Substitutions in a nanobody against a HicB-like antitoxin

The target is the HicB-like antitoxin of toxin-antitoxin system domain-containing protein from Acidobacteriota, or possibly one domain of it.

Target sequence: MAELSYRVFYERLAEGGYQVIVPALPEIITYGRTLDEAREMAQDAILCHIKGLLKDGEEIPEDSSLSGPPICEELQVSV

Starting nanobody, numbered sequentially along the chain: QVQLQESGGGLVQAGGSLRLSCAASGSTDSIHSMGWYRQAPGKEREFVAAIGRIGQTNYADSVKGRFTISRDNAKNTVYLQMNSLKPEDTAVYYCAVLSSDEDYSRYWGQGTQVTVSS

Structure prediction before any mutation:
Amino acid sequence: MAELSYRVFYERLAEGGYQVIVPALPEIITYGRTLDEAREMAQDAILCHIKGLLKDGEEIPEDSSLSGPPICEELQVSV
Amino acid sequence: QVQLQESGGGLVQAGGSLRLSCAASGSTDSIHSMGWYRQAPGKEREFVAAIGRIGQTNYADSVKGRFTISRDNAKNTVYLQMNSLKPEDTAVYYCAVLSSDEDYSRYWGQGTQVTVSS
Repeated sequence: MAELSYRVFYERLAEGGYQVIVPALPEIITYGRTLDEAREMAQDAILCHIKGLLKDGEEIPEDSSLSGPPICEELQVSV
Repeated sequence: QVQLQESGGGLVQAGGSLRLSCAASGSTDSIHSMGWYRQAPGKEREFVAAIGRIGQTNYADSVKGRFTISRDNAKNTVYLQMNSLKPEDTAVYYCAVLSSDEDYSRYWGQGTQVTVSS
């Protein structure tokens, strides 16, 4: 049984809650009303997707080529 | 367990439009997302579009701007509006559901044929 790791990003929504983004698994769309719920939904959705790939005999994408968190910055421009 | 019923496929001329529907029944409370894949003859099945519970969407690059996915949460039904259709869009379109039920992660419909003639 292999351990799999995927980078997950949580985006706060204006109406409340967090959207889940899994770059290596773009088919995954889920959310949670709190960060804790979003984390649980992300883990569950990833597991469900991977089980589906295994059942269908498809290759399992890896996230090992990604390292470190995304870089976020503010840039100021004058108009 | 989730059962899926697609409808709305058919024959259309290039530049035309079709709307696909997929209704989910059974254990729908644990659905993360619903979406569409397609498979053309001799090709592997490819992702088309998906929509989450609160309306979040994702599209394959090849269909952005032409296809729109939507859902009716009360009916557990997802729709794919396909505009500006091209012969390259010809494929069997499969509804897919990602669900957290205990046995399965992805559920597939039987598929509906879309044929775009030039």

Every structure and binding outcome described here comes from computation, not from experiment.

The first round makes Q56F/S100T in the binder, and the pair is predicted to impair binding. In the starting design, Q56 in CDR2 lies against target Q19 and I29, while S100 in CDR3 donates a hydrogen bond to target D44. The variant cannot be placed reliably on the target, so its contacts are unknown and neither substitution can be singled out. The starting design remains the incumbent, the best design so far.

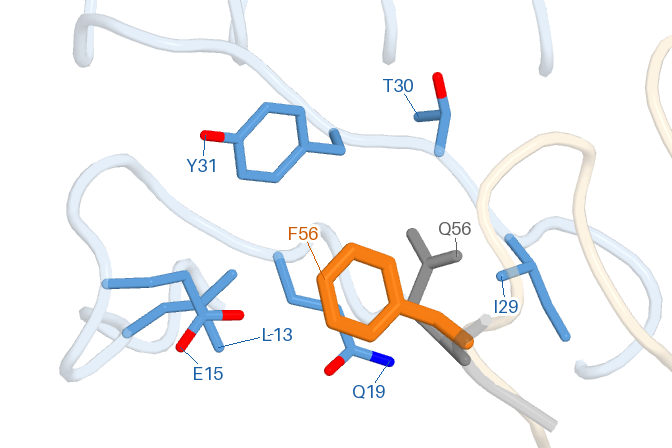
Binder Q56F near target Q19, I29 and Y31, with the old side chain in gray, the new one in orange and target residues in blue. Dashes in these pictures mark polar contacts in a single prediction; the text follows the consensus of the predictions, so the two can differ.

Round 2 tries S105G in CDR3, and predicted affinity is higher. Serine and glycine both only graze target C48, and nearby binder L98 loses its contact with target A45, so the contacts do not explain the gain. Glycine permits backbone angles that other residues find costly, which may help the loop settle. S105G is carried forward.

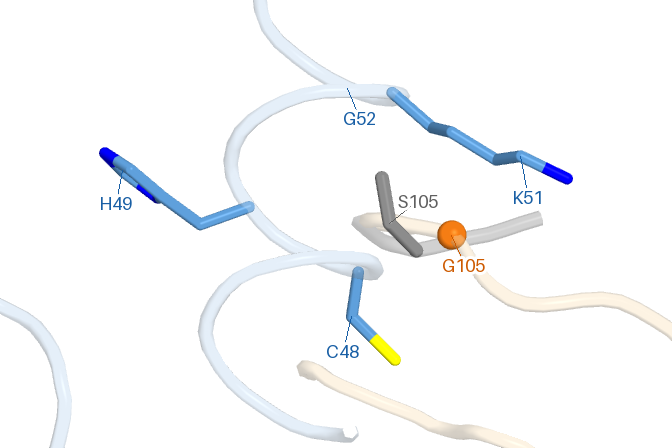
Binder S105G beside target C48, H49, K51 and G52.

With I54V in CDR2, round 3 leaves predicted binding essentially unchanged. Valine rests against target Y31 just as isoleucine does, suggesting that the extra carbon of isoleucine contributes little. The incumbent keeps I54.

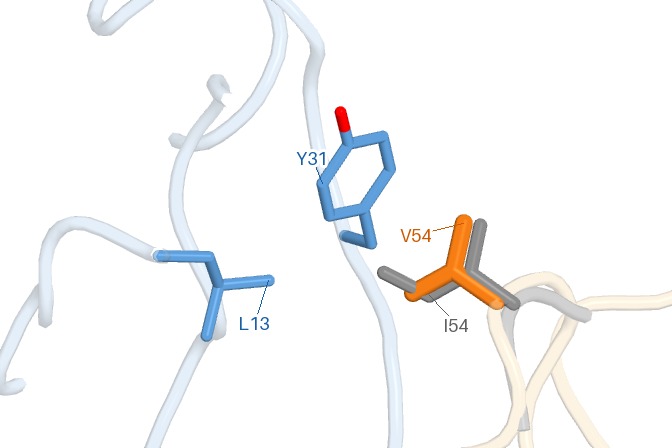
Binder I54V with target L13 and Y31.

Round 4 introduces L98H/Y104M, both in CDR3, and is favored by the calculation. Binder L98 sits against target I28, C48 and H49. Histidine keeps the C48 and H49 contacts, trades I28 for E27 in this model, and adds a hydrogen bond to H49, which a leucine side chain cannot make. At binder position 104, methionine gives up the tyrosine's hydrogen bond and packing with target D44, stays against L47 and C48, and reaches K51. Its flexible, nonpolar chain plausibly suits this helix surface, but the round cannot divide the credit. Both substitutions join the incumbent.

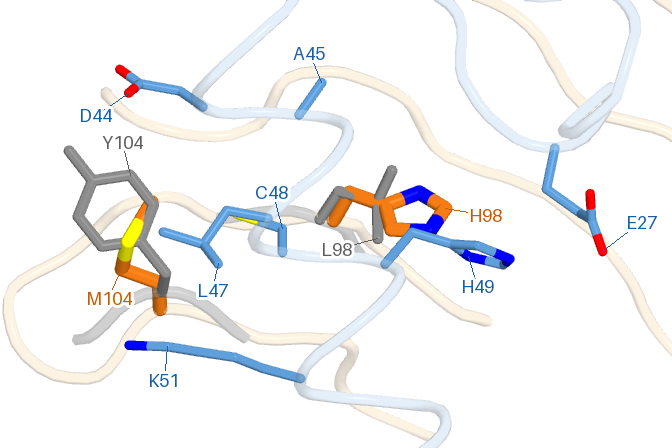
Binder L98H and Y104M among target E27, D44, L47, C48, H49 and K51.

A50K, in round 5, is predicted to impair binding severely. The small methyl group of A50 in CDR2 touches target I29, and with lysine no dependable complex emerges. Although the acidic target E27 is nearby, a long, charged side chain probably has too little room here. Alanine stays.

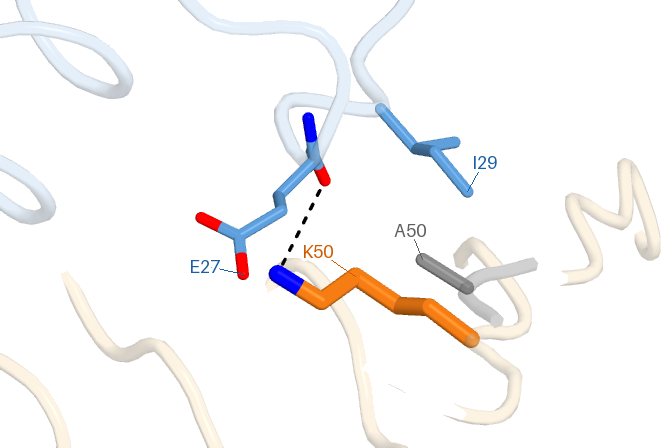
Binder A50K near target E27 and I29.

Round 6 tests G105R, and predicted affinity is much lower. Binder G105 has only a marginal contact with target C48, yet the arginine variant has no trustworthy binding position. Arginine may crowd the helix, restrict the loop or be repelled by target K55. The incumbent keeps its glycine, a reminder that a position with little contact is not necessarily free to vary.

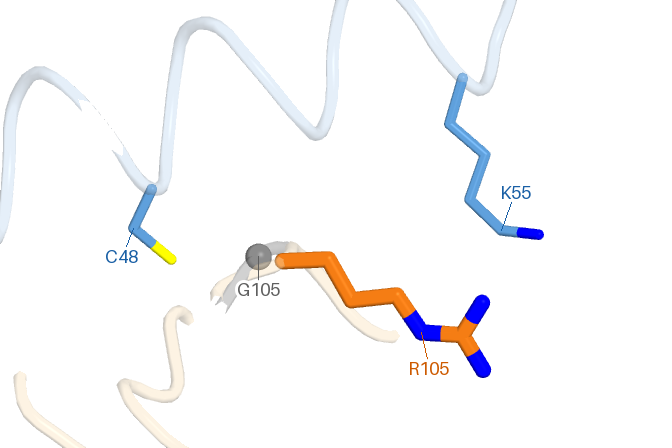
Binder G105R with target C48 and K55.

In round 7, A50Y/R106I is strongly disfavored by the calculation. Binder R106 in CDR3 lies over target G52 and forms salt bridges with D56 and E58, charge pairings that isoleucine cannot supply. Tyrosine meanwhile puts a large ring where binder A50 meets target I29. Either change could account for the lack of a credible complex, and neither is kept.

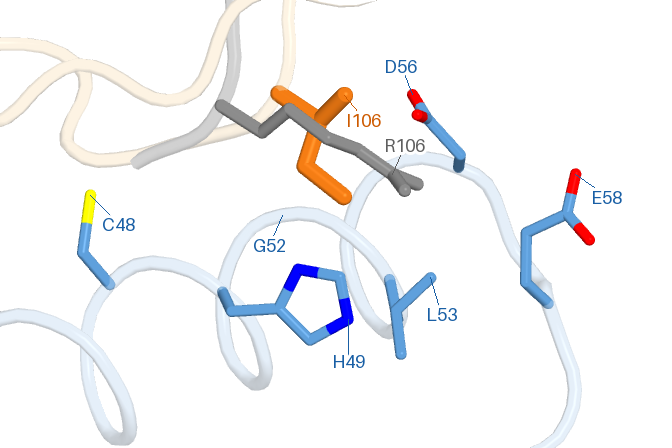
Binder R106I near target G52, D56 and E58.

The substitution in round 8, Q56K, is predicted to improve binding. Lysine lies against target Q19 and I29, as glutamine does, so the gain is not apparent from the contacts. Its hydrocarbon stem can cover nonpolar surface, and its positive tip may suit a target that is acidic overall, though no salt bridge appears. The new incumbent carries K56.

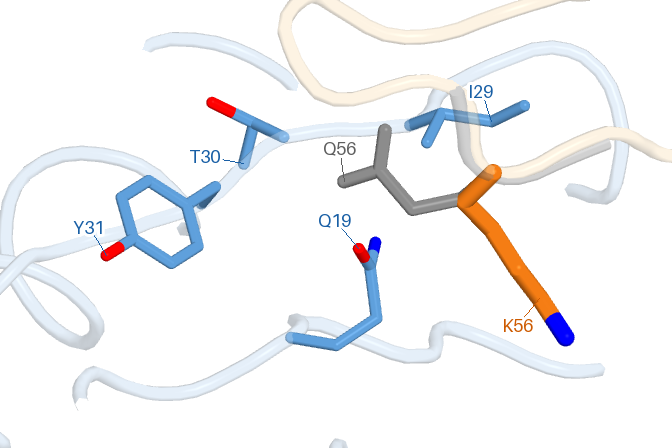
Binder Q56K beside target Q19, I29, T30 and Y31.

Round 9 makes I51L/R53E in CDR2, and predicted affinity falls sharply. Binder I51 only brushes target I29, and R53 has no consistent partner on the target, yet the variant cannot be docked with confidence. Reversing a positive charge near an acidic protein could be costly, or leucine could alter the loop's shape, but the contacts settle nothing. The incumbent stands.

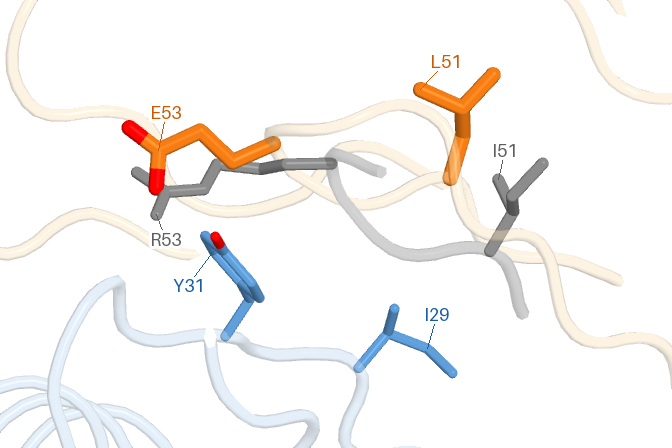
Binder I51L and R53E with target I29 and Y31.

For I54G/H98L in round 10, the calculation predicts much weaker binding. Glycine removes the side chain that rests on target Y31, leaving only glancing contact with Y31 and Q19. Leucine at binder position 98 touches target I28, A45, C48 and H49, but loses the E27 contact and the hydrogen bond to H49. Elsewhere, binder H32 and S100 gain hydrogen bonds to target D44, while M104 loses the contact it makes with D44 in the incumbent's model. New hydrogen bonds evidently do not guarantee a better prediction, and both substitutions are dropped.

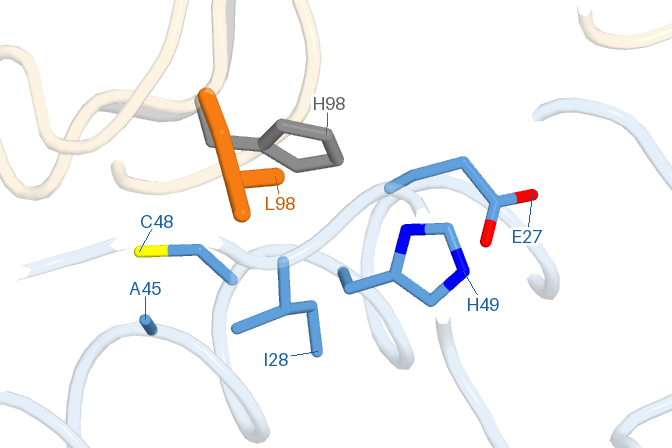
Binder H98L among target E27, I28, A45, C48 and H49.

Round 11 pairs S33V/S100N, which is heavily disfavored by the calculation. Binder S33 in CDR1 sits against target I29 and hydrogen-bonds to the backbone of E27, whereas S100 by now only skims D44 and C48. Valine has no hydroxyl to offer that backbone, a plausible cause, but asparagine is also larger than the serine it replaces. With no reliable complex to inspect, the cause stays open. Both serines remain.

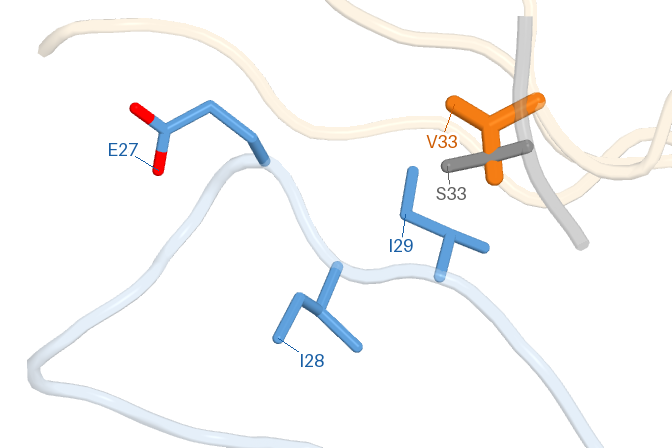
Binder S33V next to target E27, I28 and I29.

Predicted affinity is higher in round 12, with I51T/I54K in CDR2. Threonine, like isoleucine, makes only slight contact with target I29. Lysine keeps the contact with target Y31 and extends to L13. Neighboring binder residues also gain packing, K56 against target I21 and N58 against P26, as though the loop sits more snugly. The longer reach and positive charge of K54 are an appealing explanation, but T51 may contribute too. Both pass into the incumbent.

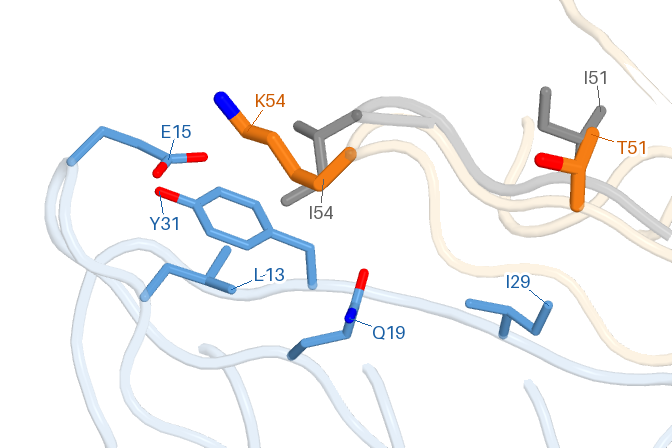
Binder I54K and I51T near target L13, E15, Q19, I29 and Y31.

Round 13 brings G105A/R106Q, predicted to impair binding greatly. Glutamine is polar but neutral, so it cannot reproduce the salt bridges from binder R106 to target D56 and E58. Alanine adds a methyl group where binder G105 passes target C48. The model finds no convincing placement, and as in round 7, the loss of arginine is confounded with another change. The incumbent is retained.

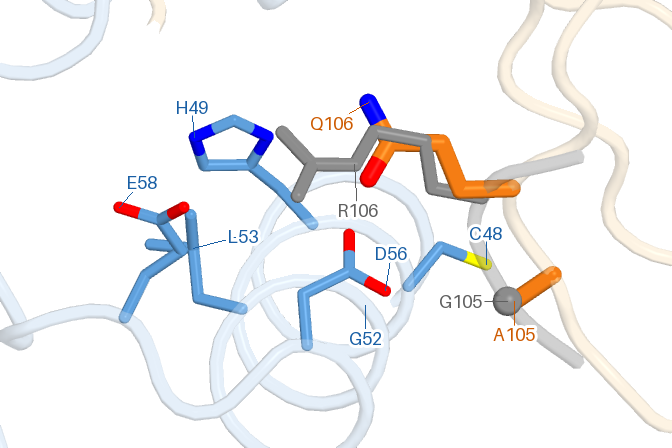
Binder R106Q and G105A with target C48, G52, D56 and E58.

On its own in round 14, S100Q gives a much lower predicted affinity. Binder S100 lightly touches target D44 and C48. Glutamine extends that faint contact to M41 without gaining firm packing or a hydrogen bond. The contacts do not account for so large a drop, though a tight space would fit with the earlier results for designs carrying threonine or asparagine here. S100 is kept.

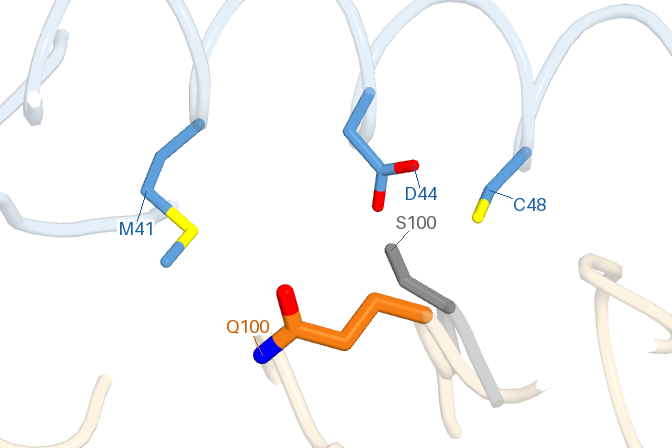
Binder S100Q near target M41, D44 and C48.

Round 15 restores starting residues with H98L/G105S, and the calculation strongly disfavors it. Leucine again gains target A45 while giving up E27 and the hydrogen bond to H49. Serine just reaches target C48 and K55. In the surroundings, binder framework residue Y37 gains a hydrogen bond to target E27, and M104 loses touch with D44. The result agrees with rounds 2 and 4, and the incumbent is unchanged.

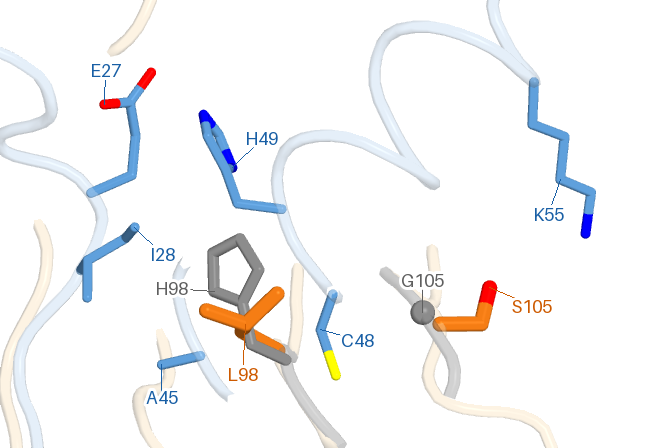
Binder H98L and G105S with target E27, A45, C48, H49 and K55.

K56F/H98L, in round 16, is predicted to impair binding. Phenylalanine keeps the contacts with target Q19 and I29 but not I21, and binder K54 slips away from target L13. Leucine stays against target I28, C48 and H49, without the hydrogen bond or the E27 contact, while binder H32 gains packing with target D44. Both CDR2 and CDR3 lose contacts, so the cost cannot be assigned from this round. Neither substitution is adopted.

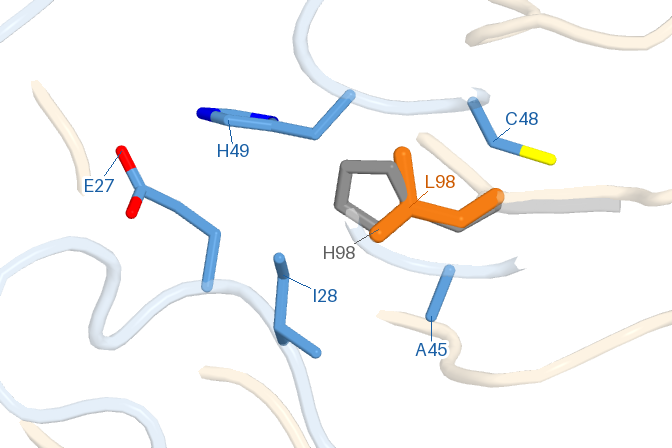
Binder H98L beside target E27, I28, A45, C48 and H49.

Round 17 makes H98L alone, and predicted affinity is far lower. Leucine touches target I28, A45, C48 and H49, but the E27 contact and the hydrogen bond to H49 disappear. This isolates the value of histidine and suggests that the site rewards a polar partner over a purely nonpolar filling. H98L could therefore explain much of the loss in rounds 10, 15 and 16. Since round 16 fares less badly than this one, it is no evidence against F56 itself. H98 stays.

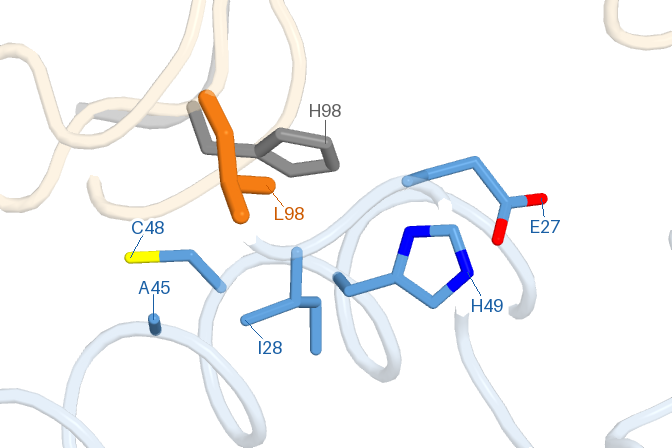
Binder H98L with target E27, I28, A45, C48 and H49.

In round 18, H32F/G52L is predicted to impair binding severely. Binder H32 in CDR1 hydrogen-bonds to target T30 and nestles against T30, M41 and A45. Phenylalanine keeps a ring but cannot make that bond. Leucine adds bulk in CDR2 where binder G52 just skirts target I29. The variant yields no reliable complex, either change could be responsible, and both are discarded.

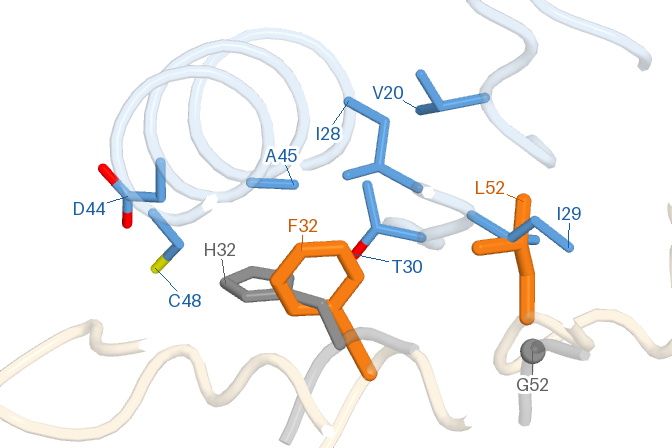
Binder H32F and G52L, with the variant laid onto the earlier design's pose, near target I28, I29, T30, D44 and A45.

The best design overall is the incumbent from round 12, which carries I51T/I54K/Q56K/L98H/Y104M/S105G. Its interface is modelled with confidence, and its predicted binding is far better than that of the starting nanobody.

Final sequence: QVQLQESGGGLVQAGGSLRLSCAASGSTDSIHSMGWYRQAPGKEREFVAATGRKGKTNYADSVKGRFTISRDNAKNTVYLQMNSLKPEDTAVYYCAVHSSDEDMGRYWGQGTQVTVSS

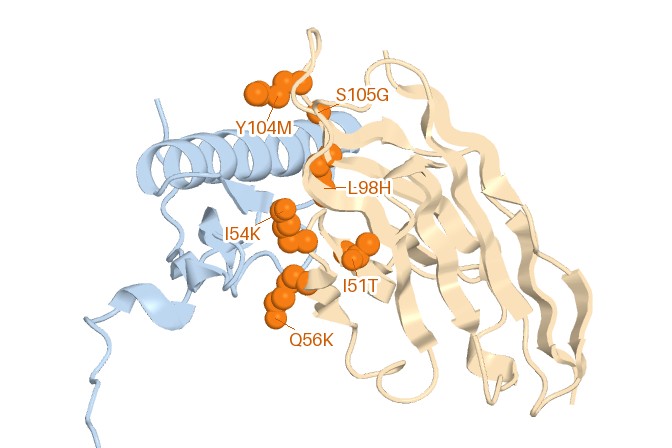
The whole final complex, with the target in pale blue, the binder in pale orange and the side chains that differ from the start as orange spheres.

Against the target's helical surface, the predictions favor histidine at binder position 98, hydrogen-bonded to target H49 and touching E27, I28 and C48. This is the best-supported preference, because the return to leucine is tested alone. Methionine at 104 covers target D44, L47 and C48, although its own contribution is never isolated. Beside these residues, the calculation prefers glycine at 105 and a small serine at 100. Binder R106 supplies positive charge to target D56 and E58, and framework W108 also hydrogen-bonds to D56.

Along the target's P26 to T30 segment, the favored design relies on polar side chains: binder H32 bonds to T30, S33 to the backbone of E27, and N58 to the backbone of P26. Framework Y37 and F47 add aromatic packing around target E27. On the neighboring strands, the predictions favor lysine at 56 across target Q19, I21 and I29, and lysine at 54 against L13 and Y31, the latter tested only together with T51.

The clearest things to avoid, according to the calculation, are leucine at binder position 98, lysine at 50, glutamine at 100 and arginine at 105, the last three suggesting that bulk is unwelcome where small residues sit close to the target. Replacing H32, S33, G52, R53 or R106 is also disfavored, but only in paired substitutions, so those cautions are less certain.